Engineer: The target is a DUF3857 domain-containing protein from Algibacter.

Target sequence: MKLTSLLLTLCFSLTVFAQDYHFGKVSKEELQEKFNPLDSSASATYLYKYRKSFYEYVEPSGFRLVTEVHERIKIYNQEGFDYATKTNRLSTSGGSDEEIRNLKAYTYHLVNGKVEETKLSKDGIFKTELSKYTNEYKFTMPDIKPGCIVEYKYRVNSPIYI

Starting minibinder: MKSREELIEELRKLAEEYGGELIIVEDEDDELIEEFGEIGLYVVPPFPLNPNDPDAPLRIALPDVDPNDPKILERFLEIVERVFRKYMQ

Predicted structure:
């Protein structure tokens, strides 16, 4: 009887471990965190770092590899500000270019006990031709301050030959 | 000319025949925008295009269209039939 009760308690404890990171659902608790409890010297921490790939068929371009990226980053201090800039190197190949699509990006602050957000705008997005084979797609998150959280999601569409 | 409802039913049956699902994203405010990115028509089959990457399934998409237009639905039916005939046998 006591053994079965202990097993049930342990099972319930184990099932509470999964935290769901829905885009845009940044909590006050995440913003209130003053340091990474696993590394108190960290200047920034990935709260969530996710990547998924799948194939997509779309006319007229045909098959492509789609890579979805979703990252949520806590920035504790000024040494962590570099984490607020994301750089993607995109292949170009005679009309078969990789591209970024569906970028959503927000910076979050705790202001007077409330979660406030600042949306990334086009003036924070920089597209640069590095060579005839490579473009750079860079974005810098707005309104960066110690203790903020940045969150972004986007997809990379990579043309493929089949 | 088939109606919108007839074309949607044909698309659903075709997708289900291959173990997949027809998804219609009609509204920019739909939660489905989070997953699919754009208004449009999608078939999400549960099969991998590349057998060496079983976690990268094939999606057939016609994004940035009016998914309620019968001409668009008819075009998507043709696309899905062609992809299934050519690549899923």
């Amino acid at each position: 009887m006591k053994l079965t009760s202990l097993l049930l308690t342990l099972c319930f404890s184990l099932t509470v471990f999964a935290q769901d990171y829905h885009f845009g659902k940044v909590s006050k608790e995440e913003l209130q965190e003053k340091f990474n409890p696993l590394d108190s010297s960290a200047s920034a921490t990935y709260l969530y770092k996710y990547r998924k790939s799948f194939y997509e068929y779309v006319e007229p371009s045909g098959f492509r590899l789609v890579t979805e990226v979703h990252e949520r980053i806590k920035i504790y201090n000024q040494e962590g500000f570099d984490y607020a800039t994301k750089t993607n190197r995109l292949s170009t190949s005679g009309g078969s270019d990789e591209e970024i699509r569906n970028l959503k990006a927000y910076t979050y602050h705790l202001v007077n006990g409330k979660v406030e957000e600042t949306k990334l705008s086009k003036d924070g997005i920089f597209k640069t031709e590095l060579s005839k084979y490579t473009n750079e797609y860079k974005f810098t998150m707005p309104d960066i301050k110690p203790g903020c959280i940045v969150e972004y999601k986007y997809r990379v569409n990579s043309p493929i030959y089949i | 000319m088939k109606s919108r409802e007839e074309l949607i039913e044909e698309l659903r049956k075709l997708a289900e025949e291959y173990g997949g699902e027809l998804i219609i994203v009609e509204d920019e405010d739909d939660e489905l925008i989070e997953e699919f990115g754009e208004i449009g028509l999608y078939v999400v089959p549960p099969f991998p295009l590349n057998p060496n990457d079983p976690d990268a399934p094939l999606r057939i998409a016609l994004p940035d269209v009016d998914p309620n237009d019968p001409k668009i639905l008819e075009r998507f039916l043709e696309i899905v039939e062609r992809v299934f005939r050519k690549y899923m046998q």

Analyst: All structures and binding effects discussed here are computed predictions, not measurements.

Engineer: How do the binder edits N50V and R59K alter recognition of the target?

Analyst: Predicted recognition worsens, and no reliable pose emerges. Loop residue N50 only grazed target Y55. R59, in the binder's third strand, lay against target F54 and E56 and made backbone hydrogen bonds with Y55 and Y57. Lysine keeps the charge but lacks arginine's broad, flat tip, which may matter, though either edit could be responsible.

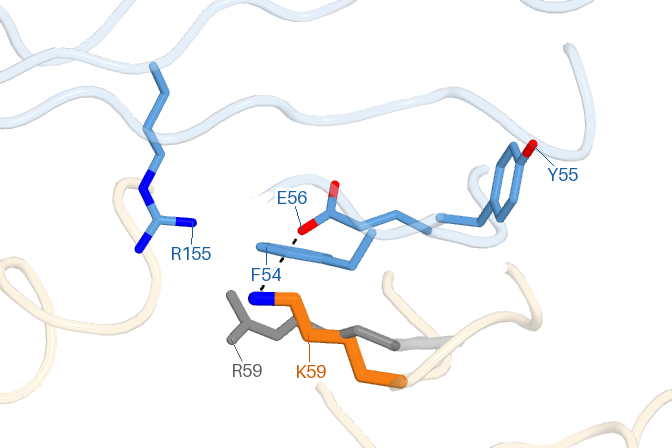
R59K beside target F54, Y55, E56 and R155, with the old side chain gray, the new one orange and target residues blue. Each close-up shows one of several predicted models, with close polar atoms joined by dashes; the text follows the consensus of the predictions, so the two can differ.

Engineer: Is the effect of the loop edits I33V and A56T on affinity positive, negative or null?

Analyst: Strongly positive in the prediction, so this variant becomes the running best. Position 33 has no steady contact either way. A56 touched target Y55, whereas T56 also reaches F54, and binder D53 gains a hydrogen bond to Y55. Threonine's branched side chain plausibly fits these aromatics more snugly, although its effect isn't isolated.

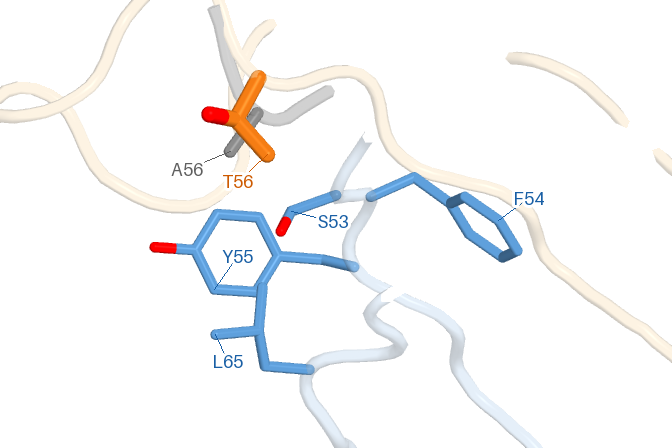
A56T near target S53, F54, Y55 and L65, with the old binder laid onto the new pose.

Engineer: Do E38D, L49T and P54D, all in loops, make the binder bind better?

Analyst: No, predicted binding is far worse, with no dependable pose. L49 nestled against target Y55, F63 and I162, a hydrophobic patch that smaller, polar threonine probably covers poorly. Binder E38 only brushed target N102 and P54 had no steady contact, but their edits could contribute too.

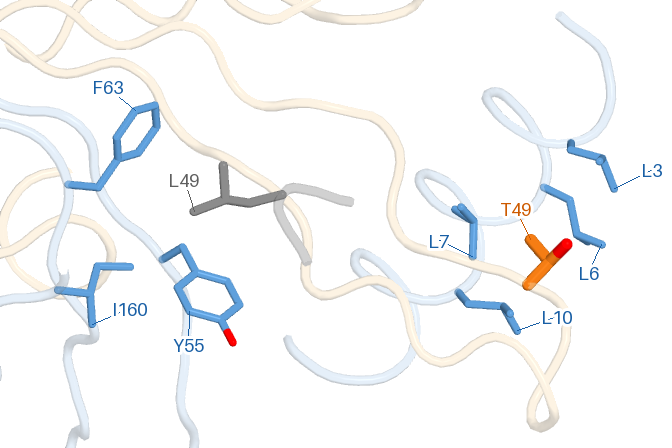
L49T near target Y55, F63 and I160, with the variant laid onto the earlier design's pose.

Engineer: Does pairing E34G with E38H tend to improve or spoil binding?

Analyst: It tends to spoil predicted binding. Loop residue E34 loses its salt bridge to target K153, H38 finds no steady partner, and the pose shifts. Binder E35 gains salt bridges to target R64 and R155, but three binder-to-target contacts go: F36 to R155, L49 to F63 and D53 to Y55. Glycine may leave the loop too flexible.

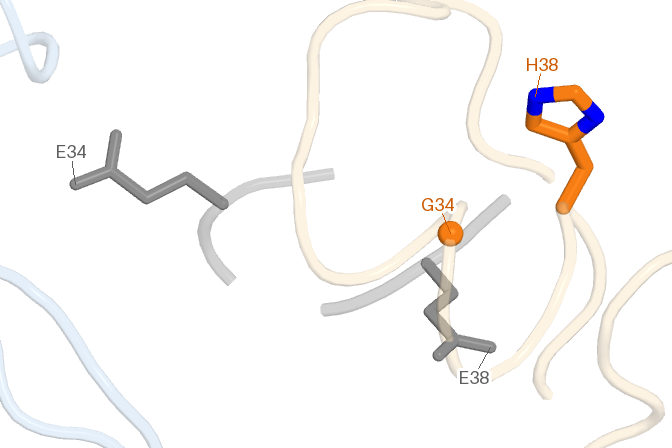
E34G and E38H, with the old binder laid onto the new pose and no target residue close enough to draw.

Engineer: How do E34Q and F36W affect the thermodynamic favourability of binding?

Analyst: It is essentially unaffected in the model, and the running best stays. Q34 gives up the salt bridge and merely skims target Y21, H22, F23 and K153. W36 keeps the hydrogen bond to target R155, which uses the binder's backbone. The salt bridge therefore looks dispensable, unless tryptophan offsets its loss.

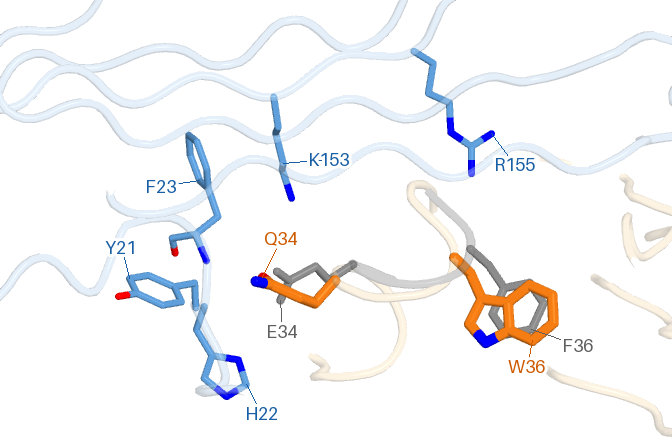
E34Q and F36W beside target Y21, H22, F23, K153 and R155.

Engineer: What do T56A and R59S do to recognition?

Analyst: Predicted recognition worsens sharply, and the binder has no convincing placement. Both edits shorten side chains that rested on target F54, with T56 also covering Y55 and R59 covering E56. Serine can still make backbone hydrogen bonds, so lost side-chain packing is a plausible cause.

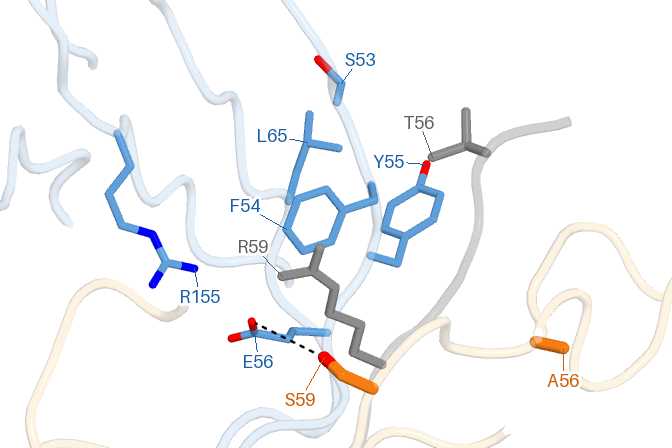
R59S and T56A beside target F54, Y55, E56 and R155.

Engineer: Which way does affinity move with E17N in the first helix and E21S in the first strand?

Analyst: The predicted effect is null, so neither is kept. These positions make no steady target contact before or after, which fits their tolerating the loss of two negative charges.

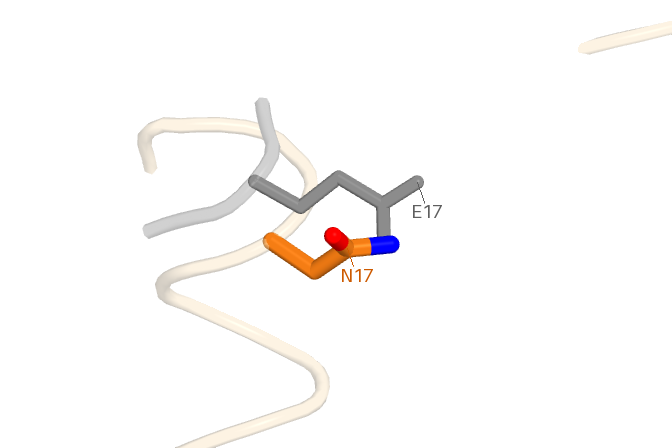
E17N, with no target residue close enough to draw.

Engineer: Does the binder bind better with P57D, L58V and V83T?

Analyst: No, it is predicted to bind far worse, without a trustworthy pose. P57, just before the third strand, sat against target F54 and paired its backbone with Y55. L58 contacted target Y55, E56 and F63, while V83 in the second helix touched Y57. Each edit shrinks a nonpolar side chain or makes it polar, probably a poor match for these aromatic rings, but their shares can't be separated.

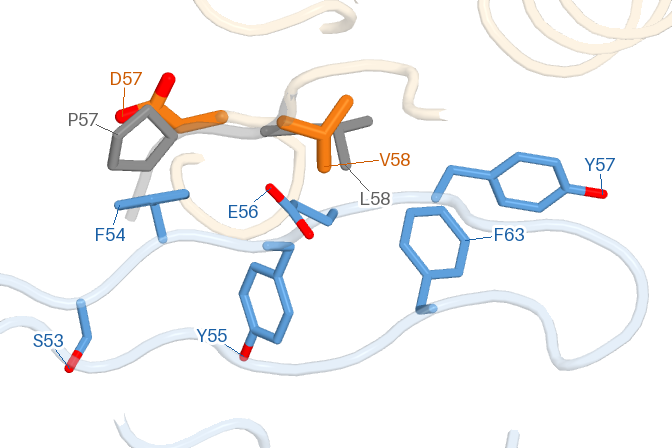
L58V and P57D beside target F54, Y55, E56, Y57 and F63.

Engineer: Do L49P, R59S and I72D improve or spoil binding?

Analyst: They spoil it badly in the prediction, leaving the pose unresolved. L49 had covered target Y55, F63 and I162, and proline both shortens that reach and constrains the loop. Serine again removes the long side chain lying over target F54 and E56. Binder I72 had no steady target contact, though aspartate there might unsettle the second helix.

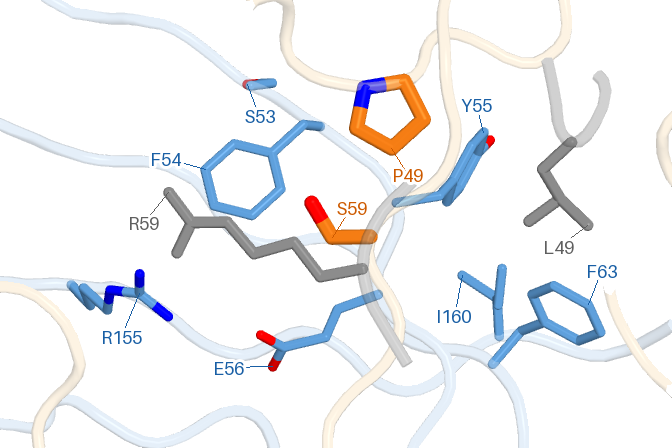
R59S and L49P near target F54, Y55, E56, F63 and R155.

Engineer: How does favourability respond to E17I, E35D and I60L?

Analyst: Computed favourability goes down. Position 17 still makes no steady contact, and D35, like E35, only grazes target E68 and R155. In the third strand, L60 makes fuller contact with target Y57, while binder D53 loses its hydrogen bond to Y55. These small, mixed changes don't clearly explain the decline.

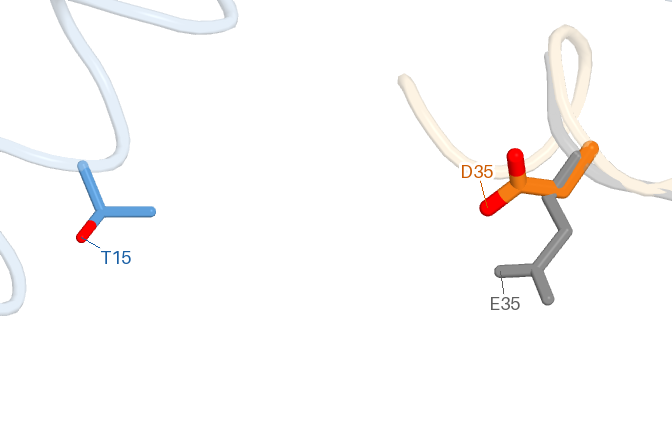
E35D with target T15.

Engineer: How does recognition change with E34G and E38D?

Analyst: It is predicted to worsen greatly. G34 trades the salt bridge with target K153 for a glancing touch on N102, and D38 has no steady partner. The pose shifts, and binder R59 gains a salt bridge to target E56, but binder F36 and D53 lose their hydrogen bonds to R155 and Y55. This differs from the E34G and E38H variant only at 38, so aspartate seems less suitable than histidine there, for reasons the contacts leave open.

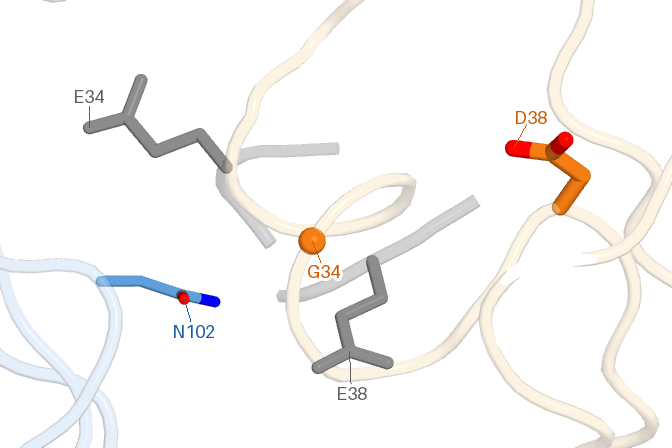
E34G and E38D near target N102, with the old binder laid onto the new pose.

Engineer: Are D53A and T56A, in the same loop, positive, negative or null for affinity?

Analyst: Strongly negative, as modelled. A53 loses the hydrogen bond to target Y55, A56 keeps Y55 but loses F54, and binder N50 also comes off Y55. New salt bridges from binder E34 and E38 to target K104 and R101 don't make up the difference. I infer that this loop's fit against the two aromatics matters more than those charge pairs.

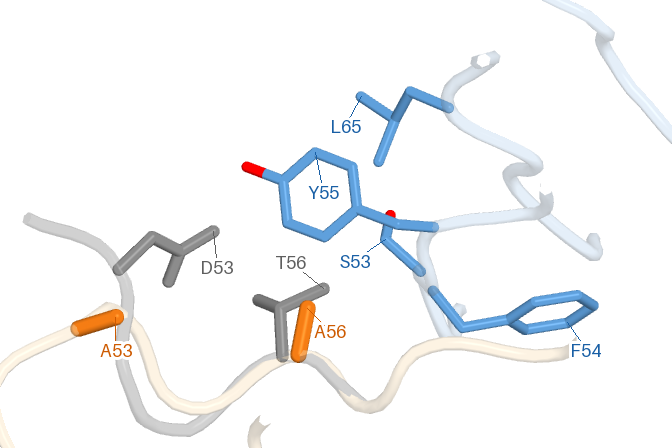
T56A and D53A near target S53, F54, Y55 and L65.

Engineer: Does binding go up with E35Q and P63V?

Analyst: No, predicted binding falls steeply, and no credible pose remains. Binder E35 only brushed target E68 and R155, while P63, in the third strand, rested on target V58. Proline's rigidity may help shape that strand, but such modest contacts don't account for so large a drop.

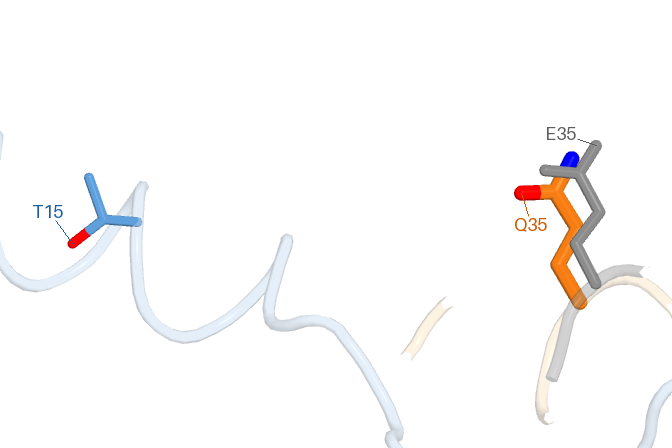
E35Q with target T15.

Engineer: Do P45V in the second strand and K86R in the second helix help or harm binding?

Analyst: They improve predicted binding, giving a new running best. Neither position contacts the target steadily before or after, so the contacts offer no explanation. Valine generally suits strands better than proline and might steady the fold. Binder D53 even loses its hydrogen bond to target Y55, suggesting that bond isn't essential.

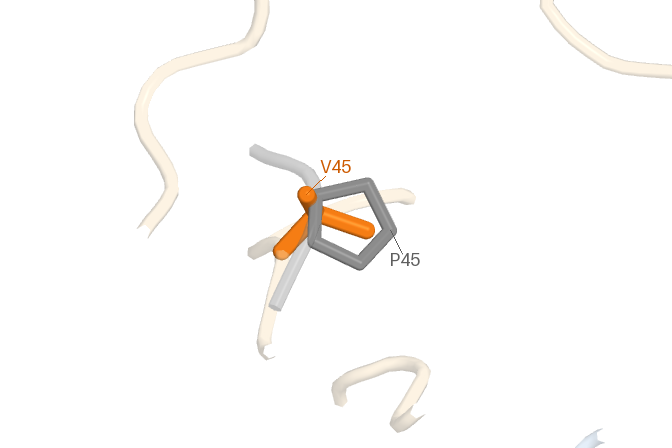
P45V, with no target residue close enough to draw.

Engineer: What happens to favourability with R12K, G37L and M88L?

Analyst: It goes up in the prediction, and all three join the running best. Helix positions 12 and 88 have no steady target contact. Loop residue G37 only skimmed target R155, whereas L37 leans on both R155 and N102. Binder D53 regains its bond to target Y55 and T56 reaches S53, although binder F36 loses its bond to R155 and L58 leaves E56. Leucine's added surface is a plausible contributor, but it isn't tested alone.

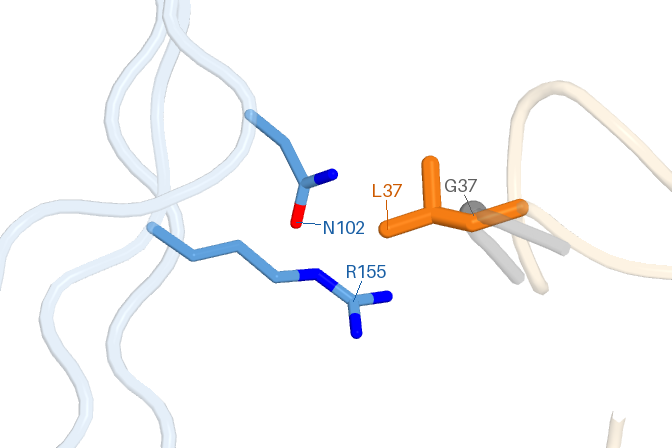
G37L beside target N102 and R155.

Engineer: How do E34D and E38K alter recognition?

Analyst: Predicted recognition improves, making this the running best. E34 had only light contact with target H22 and K153. D34 sits near target E68, a like charge, and position 38 has no steady partner either way. As the pose shifts, binder E35 exchanges its backbone hydrogen bond to target R155 for bonds to F23 and K153. Binder F36 settles on target Y50, while L37 leaves N102 and R155. The gain may come from reseating the loop rather than from either side chain directly.

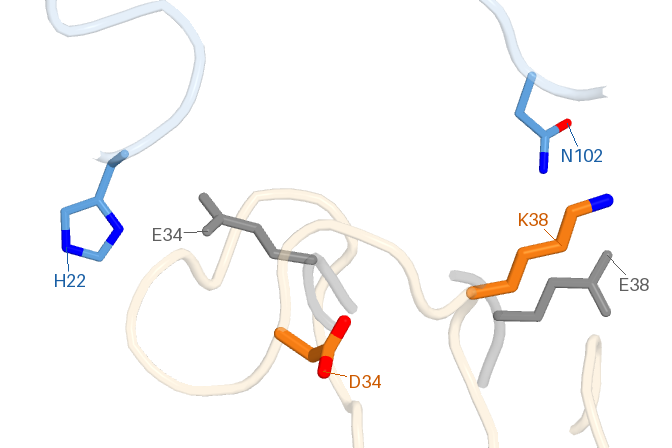
E34D and E38K near target H22 and N102.

Engineer: Which design is best overall?

Analyst: That last variant, with a confidently modelled interface and far better predicted binding than the start. It carries R12K, I33V, E34D, G37L, E38K, P45V, A56T, K86R and M88L.

Final sequence: MKSREELIEELKKLAEEYGGELIIVEDEDDELVDEFLKIGLYVVVPFPLNPNDPDTPLRIALPDVDPNDPKILERFLEIVERVFRRYLQ

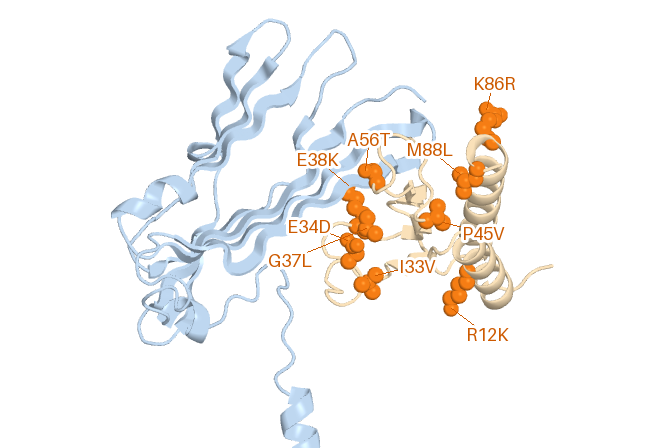
The final complex, with the target pale blue, the binder pale orange and side chains that differ from the start as orange spheres.

Engineer: What does this target want from a binder?

Analyst: The predictions favor a strand that pairs with the backbone of target Y55 and Y57, here through binder P57, R59 and A61. Around it, they favor nonpolar cover for the target's aromatics: binder L49 and L58 on F63, P57 on F54, and I60, I79 and V83 on Y57, with Y87 adding contact at F63 and I162. Threonine at binder position 56 appears to suit target F54 and Y55. Arginine at binder position 59 supplies packing and, in the final model, salt bridges to target E56 and E68, while binder R82 pairs with target E59.

A second, more mobile patch has binder E31 pairing with target K25, E35 hydrogen bonding to H22 and F23, and aromatic F36 resting on Y50 and H70.

The predictions argue against shrinking the side chains at binder positions 49 and 56 to 59, making the nonpolar ones polar, or placing glycine at 34 or aspartate at 38. Extra salt bridges don't guarantee better predicted binding. Since every variant combines edits, these single-position preferences remain inferences.